# Substitutions in a minibinder against a FleN family ATPase

The target is a FleN family ATPase from Halobacteria.

Target sequence: MILAVCGGKGGVGKSTVSLNLARELDAVVVDGDLTTPDLPWGRGPDLHDVLAGRASPIDAVERVGTVDVLPCGRTLAGARAADLERITDVVGPLDRRHSWVVLDCPAGLGADVGYQLFSADAAVLVTAPTRAGLVNALRTRQLARQLETPIVSAVLNKTTGDEVIRDRLERTIGAPTVPVERDADVARAQRTWQPVRDTAPDSPAVDAFETVAETITDAERDLKERRRRGAARSAGRRHRPH

Starting binder: GEWERRLTALLERYMAMVSDPSARENQRLIHRRFMQLLAAGEDPEDVFERLREALASHYEIVLELARERAQQ

Modelled complex:
């Protein structure tokens, strides 16, 4: 299954959610600023090399601690449309090797986000409890709807326990919305690109990311059933003589 | 066919209201998704109405933001 983690402006913690969610799902992460000075990174091909056809997506995957990553040495913002179109080809081999593939989408509503939503089986919206974050999440939701990419969860990140905003967001989006409180252990783990489970297993944030993963896993059965019904209808129509 | 013409007209209506070049590439993806759903046997009327509602709602959000900026 292919999951697009999208939404938010810079600073909402989308890449943090992507990394921690991938740890809980045992997923490979594609496209993120997961490079750190203290970890081996960029020794092999990256996502840009794969999109250019210079490497296979399988060969570009690196193990970073407990998470498999297909790194991107620079943002996909402003990438050519022909290169972005190849994202649909990259995710197939990864999806066959991993139960979950997490696409860590860039911010905004550009073609780079559009192609990642198009390639995904489902999306997760990440936002902070700020006006700019919430507005951007709603715009990202509308793009996902236009592309018929189901939104299976939202994450209200860096909260201070504001249940009113969470409840409003959940009602507006129509998907389970999980609060992730502001957490110093998460911030510390992020500085070295580590899941909070690996550095602070007793942090409440571990329970929050488990809840997000469970929400996504619960949606998987419905998504597979919807796809199976679509395939059966298509096969039935192709069966008719004329 | 007929649904392709209706889809093109719908997307062109919203394109004329959007000046962002990235909106054109996303509309191409929307067109591809629409055709994929039809090929998979989805009811074209249902798919068209879901898309029309999603585009109209997105445009309303954009208009609301534009009004707020004009008041500041």
């Amino acid at each position: 299954m292919i999951l697009a983690v999208c939404g938010g402006k810079g600073g909402v913690g989308k890449s943090t959610v992507s990394l921690n969610l991938a740890r809980e799902l045992d997923a490979v992460v594609v496209d993120g600023d997961l490079t750190t000075p203290d970890l081996p990174w960029g020794r092999g091909p990256d996502l840009h090399d794969v999109l250019a056809g210079r490497a296979s997506p399988i060969d570009a995957v690196e193990r970073v601690g407990t998470v498999d990553v297909l790194p991107c040495g620079r943002t996909l913002a402003g990438a050519r449309a022909a290169d972005l179109e190849r994202i649909t080809d990259v995710v197939g081999p990864l999806d066959r090797r991993h139960s979950w593939v997490v696409l860590d989408c860039p911010a905004g509503l550009g073609a780079d986000v559009g192609y990642q939503l198009f390639s995904a089986d489902a999306a997760v919206l990440v936002t902070a409890p700020t006006r700019a974050g919430l507005v951007n999440a709603l715009r990202t939701r509308q793009l996902a709807r236009q592309l018929e990419t189901p939104i299976v969860s939202a994450v209200l990140n860096k909260t201070t326990g504001d249940e009113v905003i969470r409840d409003r967001l959940e009602r507006t989006i129509g998907a389970p919305t999980v609060p992730v409180e502001r957490d110093a252990d998460v911030a510390r783990a992020q500085r070295t690109w580590q899941p909070v489970r690996d550095t602070a297993p007793d942090s409440p944030a571990v329970d929050a990311f488990e809840t997000v993963a469970e929400t996504i896993t619960d949606a998987e059965r419905d998504l597979k059933e919807r796809r199976r019904r679509g395939a059966a209808r298509s096969a039935g129509r192709r069966h008719r003589p004329h | 066919g007929e649904w392709e013409r209706r889809l093109t007209a719908l997307l062109e209506r919203y394109m004329a209201m959007v000046s962002d070049p990235s909106a054109r590439e996303n509309q191409r993806l929307i067109h591809r998704r629409f055709m994929q759903l039809l090929a998979a046997g989805e009811d074209p009327e249902d798919v068209f109405e879901r898309l029309r509602e999603a585009l109209a709602s997105h445009y309303e959000i954009v208009l609301e933001l534009a009004r707020e900026r004009a008041q500041q």

All structures here are modeled, and every binding effect is a prediction rather than a measurement.

## 1. Glutamate in place of Ser57

Ser57, in binder helix 3, only grazes target Gln142 and Arg145. In complex with the target, the glutamate mutant is predicted to have enhanced affinity, and it becomes the working design. Glu57 forms salt bridges with target Arg141 and Arg145 and a hydrogen bond to Gln142. A longer, acidic side chain probably suits this basic patch.

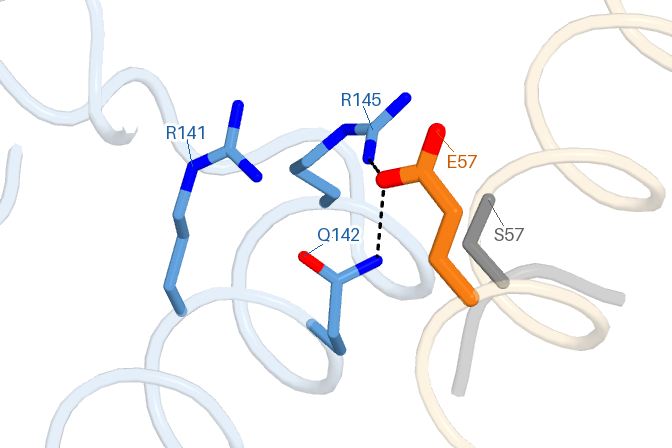
Glutamate (new, orange) in place of Ser57 (old, gray), with target Arg141, Gln142 and Arg145 (blue). Only one of the repeated predictions is pictured each time, with dashes for its possible hydrogen bonds; the text goes by what most predictions agree on, which may be fewer bonds.

## 2. Glutamine in place of Ile30

Ile30, in binder helix 2, rests against target Gln146 and Leu147. Consider glutamine here, which is expected to worsen binding greatly and is discarded. The mutant cannot be placed reliably on the target, so its contacts are unknown. Loss of nonpolar packing is a plausible cause.

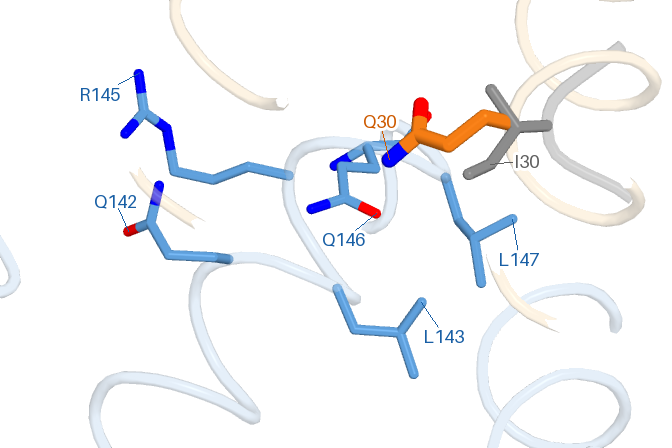
Glutamine in place of Ile30, overlaid on the earlier pose, with target Gln146 and Leu147.

## 3. Glutamine in place of Ala54

Ala54, in binder helix 3, lies against target Arg145 and Gln146, and its backbone hydrogen-bonds to Gln142. Glutamine versus the working design is a tie in predicted binding, so alanine stays. Gln54 keeps only the Arg145 contact, and the binder shifts. Gains elsewhere, including a salt bridge from binder Glu68 to target Arg168, may offset the losses.

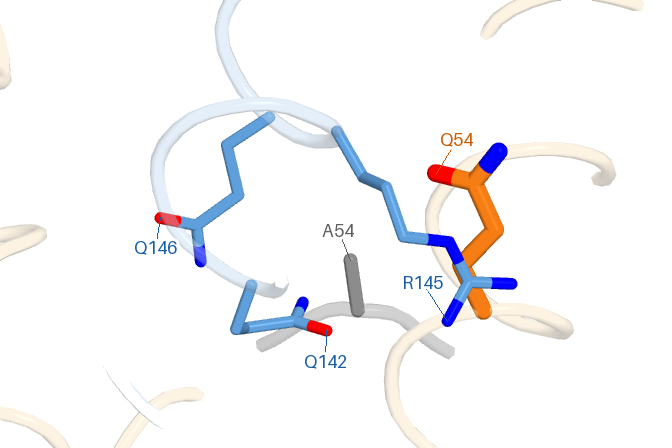
Glutamine in place of Ala54, with target Gln142, Arg145 and Gln146.

## 4. Phenylalanine in place of Leu29

Leu29, in binder helix 2, sits against target Gly114, Tyr115 and Phe118. The phenylalanine substitution reduces predicted affinity and is dropped. The ring also reaches target Glu85 and Leu147, but binder Glu25 and Asn26 lose hydrogen bonds to target Tyr115 and the Leu109 backbone, respectively. The extra bulk may displace these neighbors.

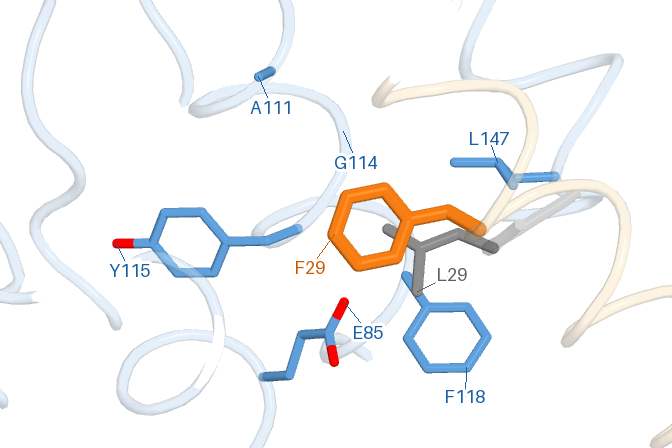
Phenylalanine in place of Leu29, with target Glu85, Gly114, Tyr115, Phe118 and Leu147.

## 5. Histidine in place of Phe34

Phe34, in binder helix 2, has no consistent target contact. Histidine here tends to improve modeled binding and joins Glu57 in the working design. His34 merely brushes target Gln146 and Glu148, while binder Glu64 and Glu68 gain salt bridges to target Arg139 and some packing elsewhere is lost. The benefit may be indirect, with a smaller, more polar ring letting helix 3 settle differently.

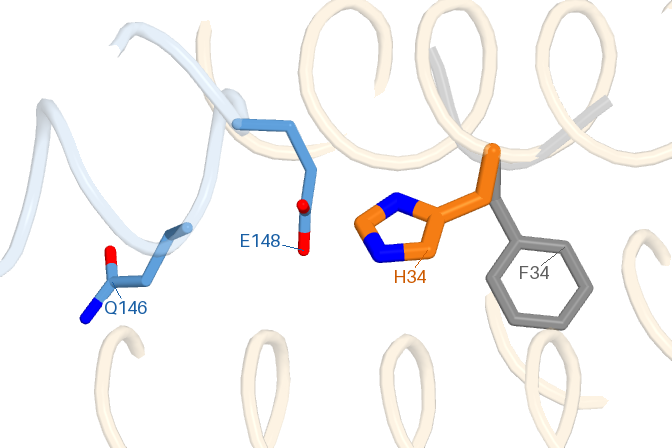
Histidine in place of Phe34, with target Gln146 and Glu148.

## 6. Isoleucine in place of Leu38

Leu38, in binder helix 2, hydrogen-bonds through its backbone to target Arg237. Against isoleucine, the working design holds a large advantage in predicted binding and is retained. Ile38 makes no lasting target contact, and the salt bridges to target Arg139 disappear. Leucine's shape may help maintain the binder's own helix packing.

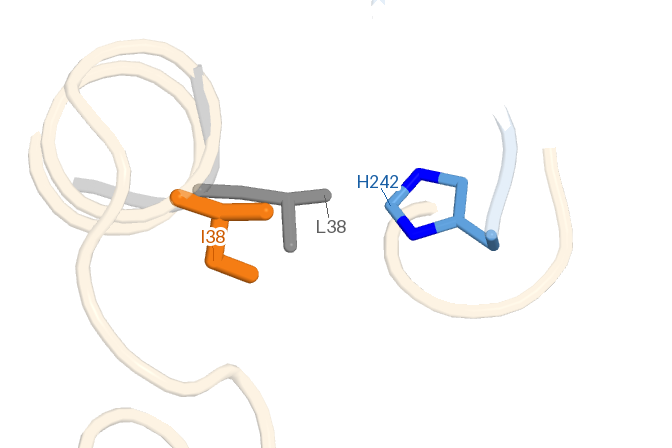
Isoleucine in place of Leu38, with target His242.

## 7. Alanine in place of Leu29

Binder Leu29 contacts target Gly114, Tyr115 and Phe118. The alanine substitution is predicted to be affinity-neutral and is not adopted. Ala29 touches only Tyr115. Taken with the phenylalanine mutant, this suggests that the site tolerates lost volume better than added bulk.

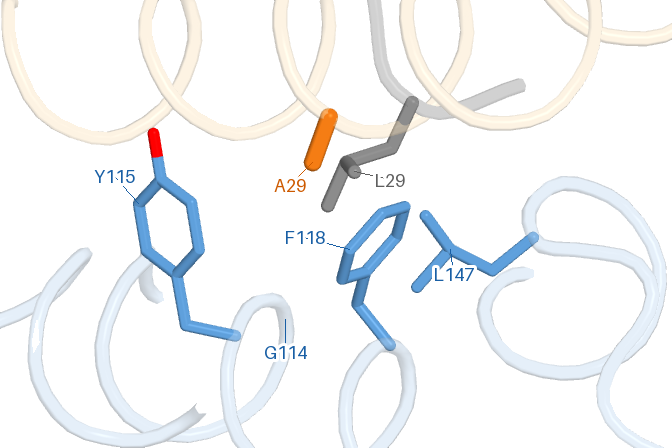
Alanine in place of Leu29, with target Gly114, Tyr115 and Phe118.

## 8. Glutamine in place of Leu38

Binder Leu38 meets target Arg237 through its backbone. Consider glutamine at this position, which sharply worsens computed binding and is rejected. The backbone hydrogen bond survives, but the binder shifts, and its Ser22 and Asn26 lose hydrogen bonds to the target backbone at Ala111 and Gly110. As with isoleucine, the distant losses suggest a structural role for leucine.

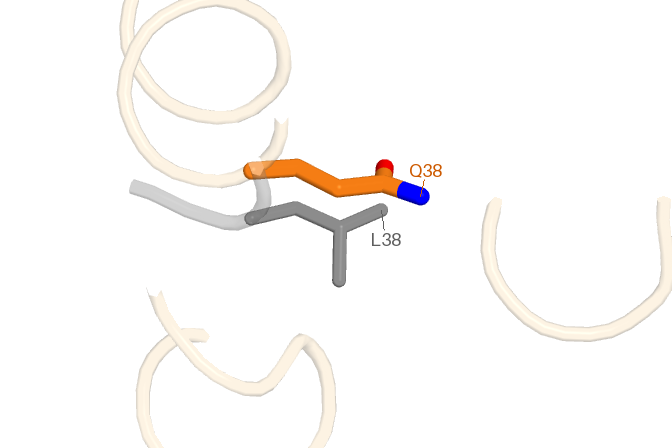
Glutamine in place of Leu38, with no target residue near enough to draw.

## 9. Glutamine in place of Leu65

Leu65, in binder helix 3, lightly touches target Leu109 and Arg139. Glutamine and the working design tie in predicted binding, and leucine remains. Gln65 makes the same faint contacts, so this position probably contributes little.

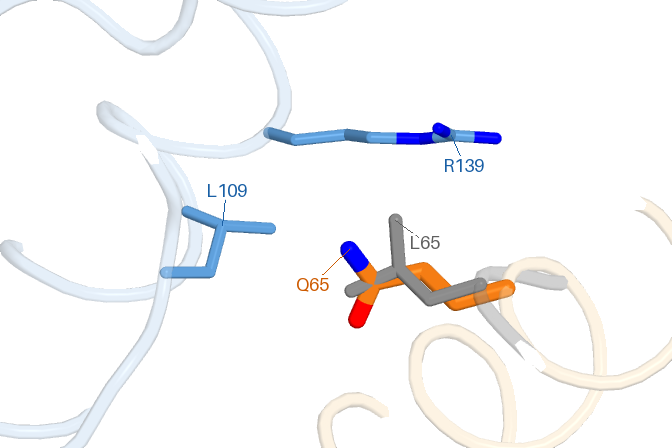
Glutamine in place of Leu65, with target Leu109 and Arg139.

## 10. Glutamine in place of Glu68

Glu68, in binder helix 3, forms a salt bridge with target Arg139. The glutamine mutant is neutral for predicted affinity and is set aside. Uncharged Gln68 only skims the arginine. Binder Glu64, still available to pair with it, may make the lost bridge dispensable.

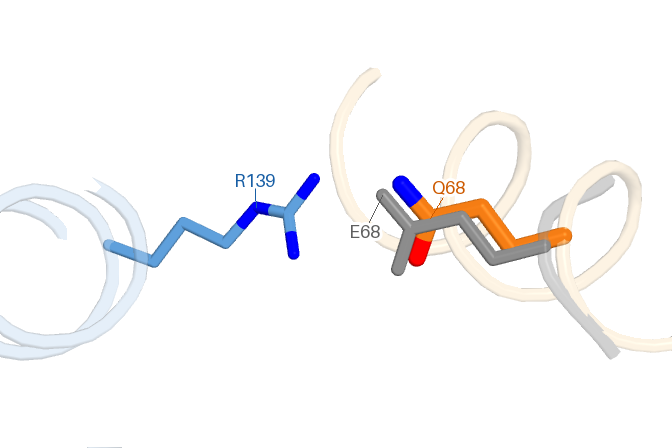
Glutamine in place of Glu68, with target Arg139.

## 11. Aspartate in place of Ser22

Ser22, in binder helix 2, hydrogen-bonds to the backbone of target Ala111. Aspartate tends to leave modeled binding alone, so serine is kept. Asp22 preserves the bond and also lies against target Gly110. Either small polar residue appears to serve.

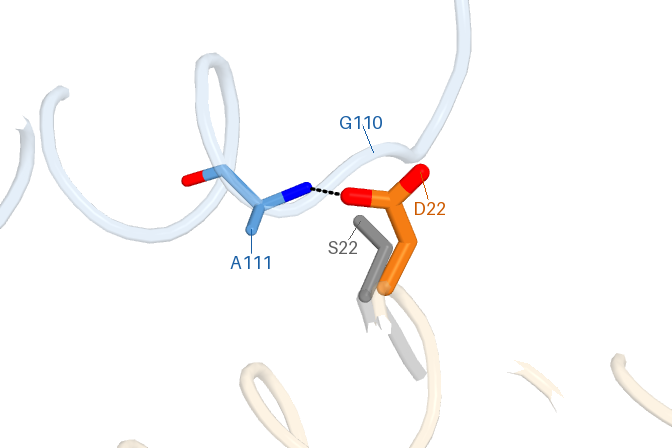
Aspartate in place of Ser22, with target Gly110 and Ala111.

## 12. Leucine in place of Arg32

Arg32, in binder helix 2, forms a salt bridge with target Glu85 and leans on Phe118. Leucine versus the working design gives neither a predicted binding advantage, and arginine stays. Leu32 keeps the Phe118 contact without the salt bridge, suggesting that the charge pair adds little.

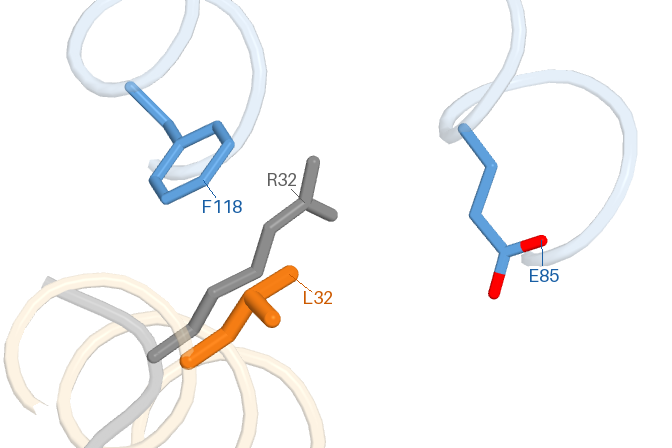
Leucine in place of Arg32, with target Glu85 and Phe118.

## 13. Aspartate in place of Glu64

Glu64, in binder helix 3, pairs with target Arg139. The aspartate substitution is expected to be affinity-neutral and is not carried forward. The shorter Asp64 scarcely reaches the arginine, but binder Glu68 may compensate.

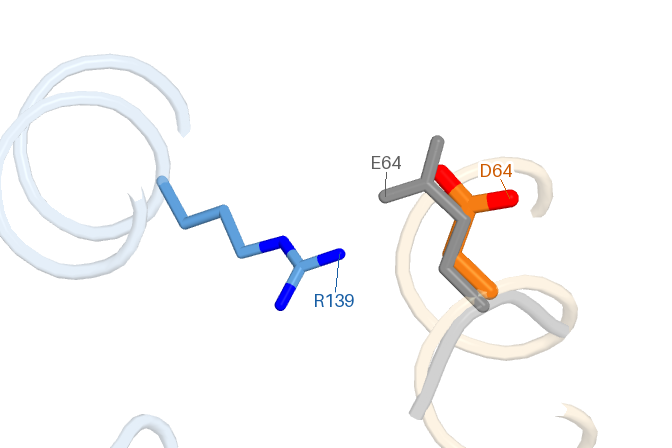
Aspartate in place of Glu64, with target Arg139.

## 14. Tryptophan in place of His34

Binder His34 has slight contact with target Gln146 and Glu148. Consider tryptophan, which is predicted to weaken binding severely, leaving histidine in the working design. Trp34 hydrogen-bonds to the Gln146 backbone and presses against Glu148, but the binder shifts and loses its bonds to target Ala111 and Arg139. The large ring probably forces a less favorable seating, consistent with histidine outperforming phenylalanine.

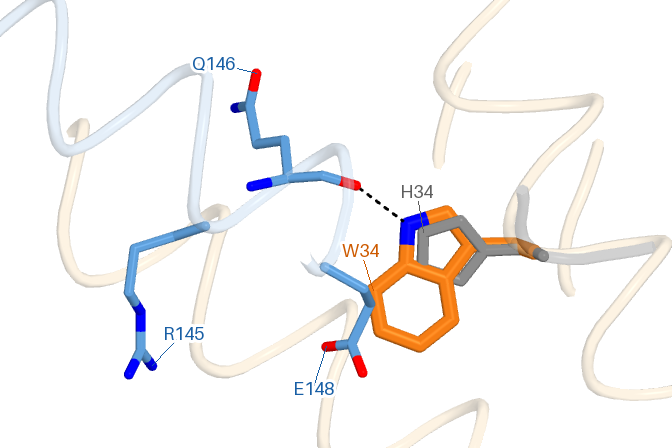
Tryptophan in place of His34, with target Arg145, Gln146 and Glu148.

## 15. Valine in place of Ala39

Ala39, in binder helix 2, makes a backbone hydrogen bond to target Arg237. The valine mutant ties with the working design in computed binding and is not kept. Val39 has no persistent target contact, although a new salt bridge from binder Glu42 to target Arg233 may balance the loss.

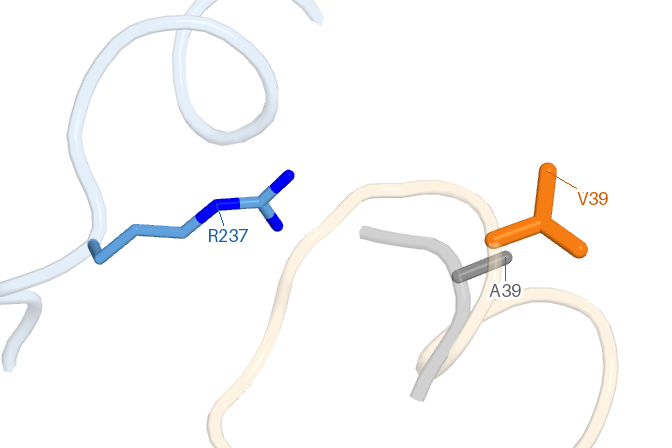
Valine in place of Ala39, with target Arg237.

## 16. Glutamate in place of Arg32

Binder Arg32 pairs with target Glu85 and contacts Phe118. Reversing the charge with glutamate is neutral for predicted affinity, and the working design is unchanged. Glu32, like leucine, retains only the Phe118 contact, again suggesting that charge matters little here.

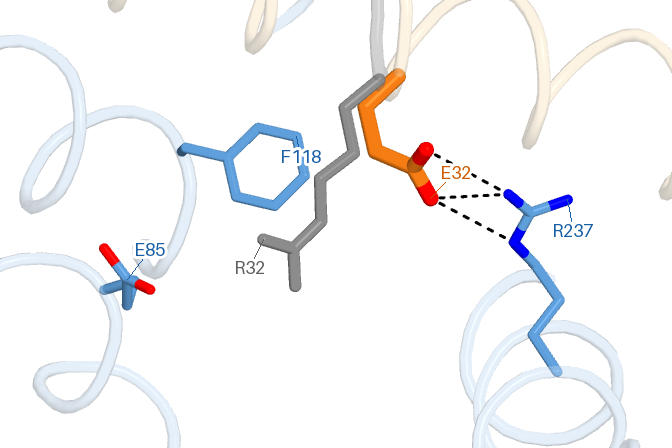
Glutamate in place of Arg32, with target Glu85, Phe118 and Arg237.

## 17. Tryptophan in place of Ala40

Ala40, in binder helix 2, rests on target Arg233. Tryptophan tends to leave predicted binding where it is, so alanine remains. Trp40 packs against and hydrogen-bonds with target Gly230, Arg233 and Ser234. The contacts do not explain the lack of gain.

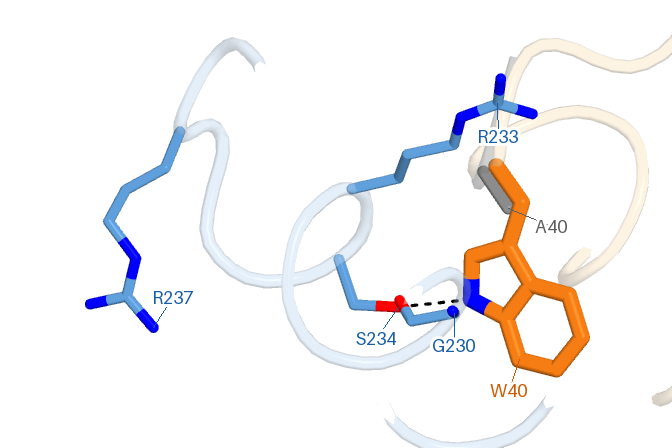
Tryptophan in place of Ala40, with target Gly230, Arg233, Ser234 and Arg237.

## Final design and target preferences

The best design carries glutamate in place of Ser57 and histidine in place of Phe34. It is predicted to bind far better than the starting binder, with a confidently modeled interface.

Final binder: GEWERRLTALLERYMAMVSDPSARENQRLIHRRHMQLLAAGEDPEDVFERLREALAEHYEIVLELARERAQQ

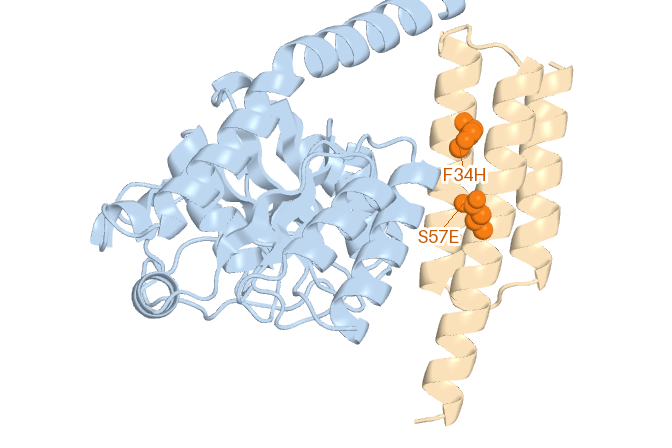
The final complex, with the target pale blue, the binder pale orange and the substituted side chains as orange spheres.

The predictions favor a binder whose helix 2 lies across target Tyr115, Phe118 and Leu147, with nonpolar isoleucine at binder position 30 and leucine or alanine at 29. Binder Glu25, Asn26 and Arg33 supply hydrogen bonds along this surface, although their side chains are not varied here. On helix 3, glutamate is favored at 57, facing target Arg141 and Arg145. Histidine at 34 and leucine at 38 are also preferred, probably for their indirect effects on fit.

Binder positions 22, 32, 39, 40, 54, 64, 65 and 68 tolerate the individual substitutions tried. The predictions argue against glutamine at 30, phenylalanine at 29, tryptophan at 34, and isoleucine or glutamine at 38. Added bulk that gains local contacts can disturb bonds elsewhere in the interface.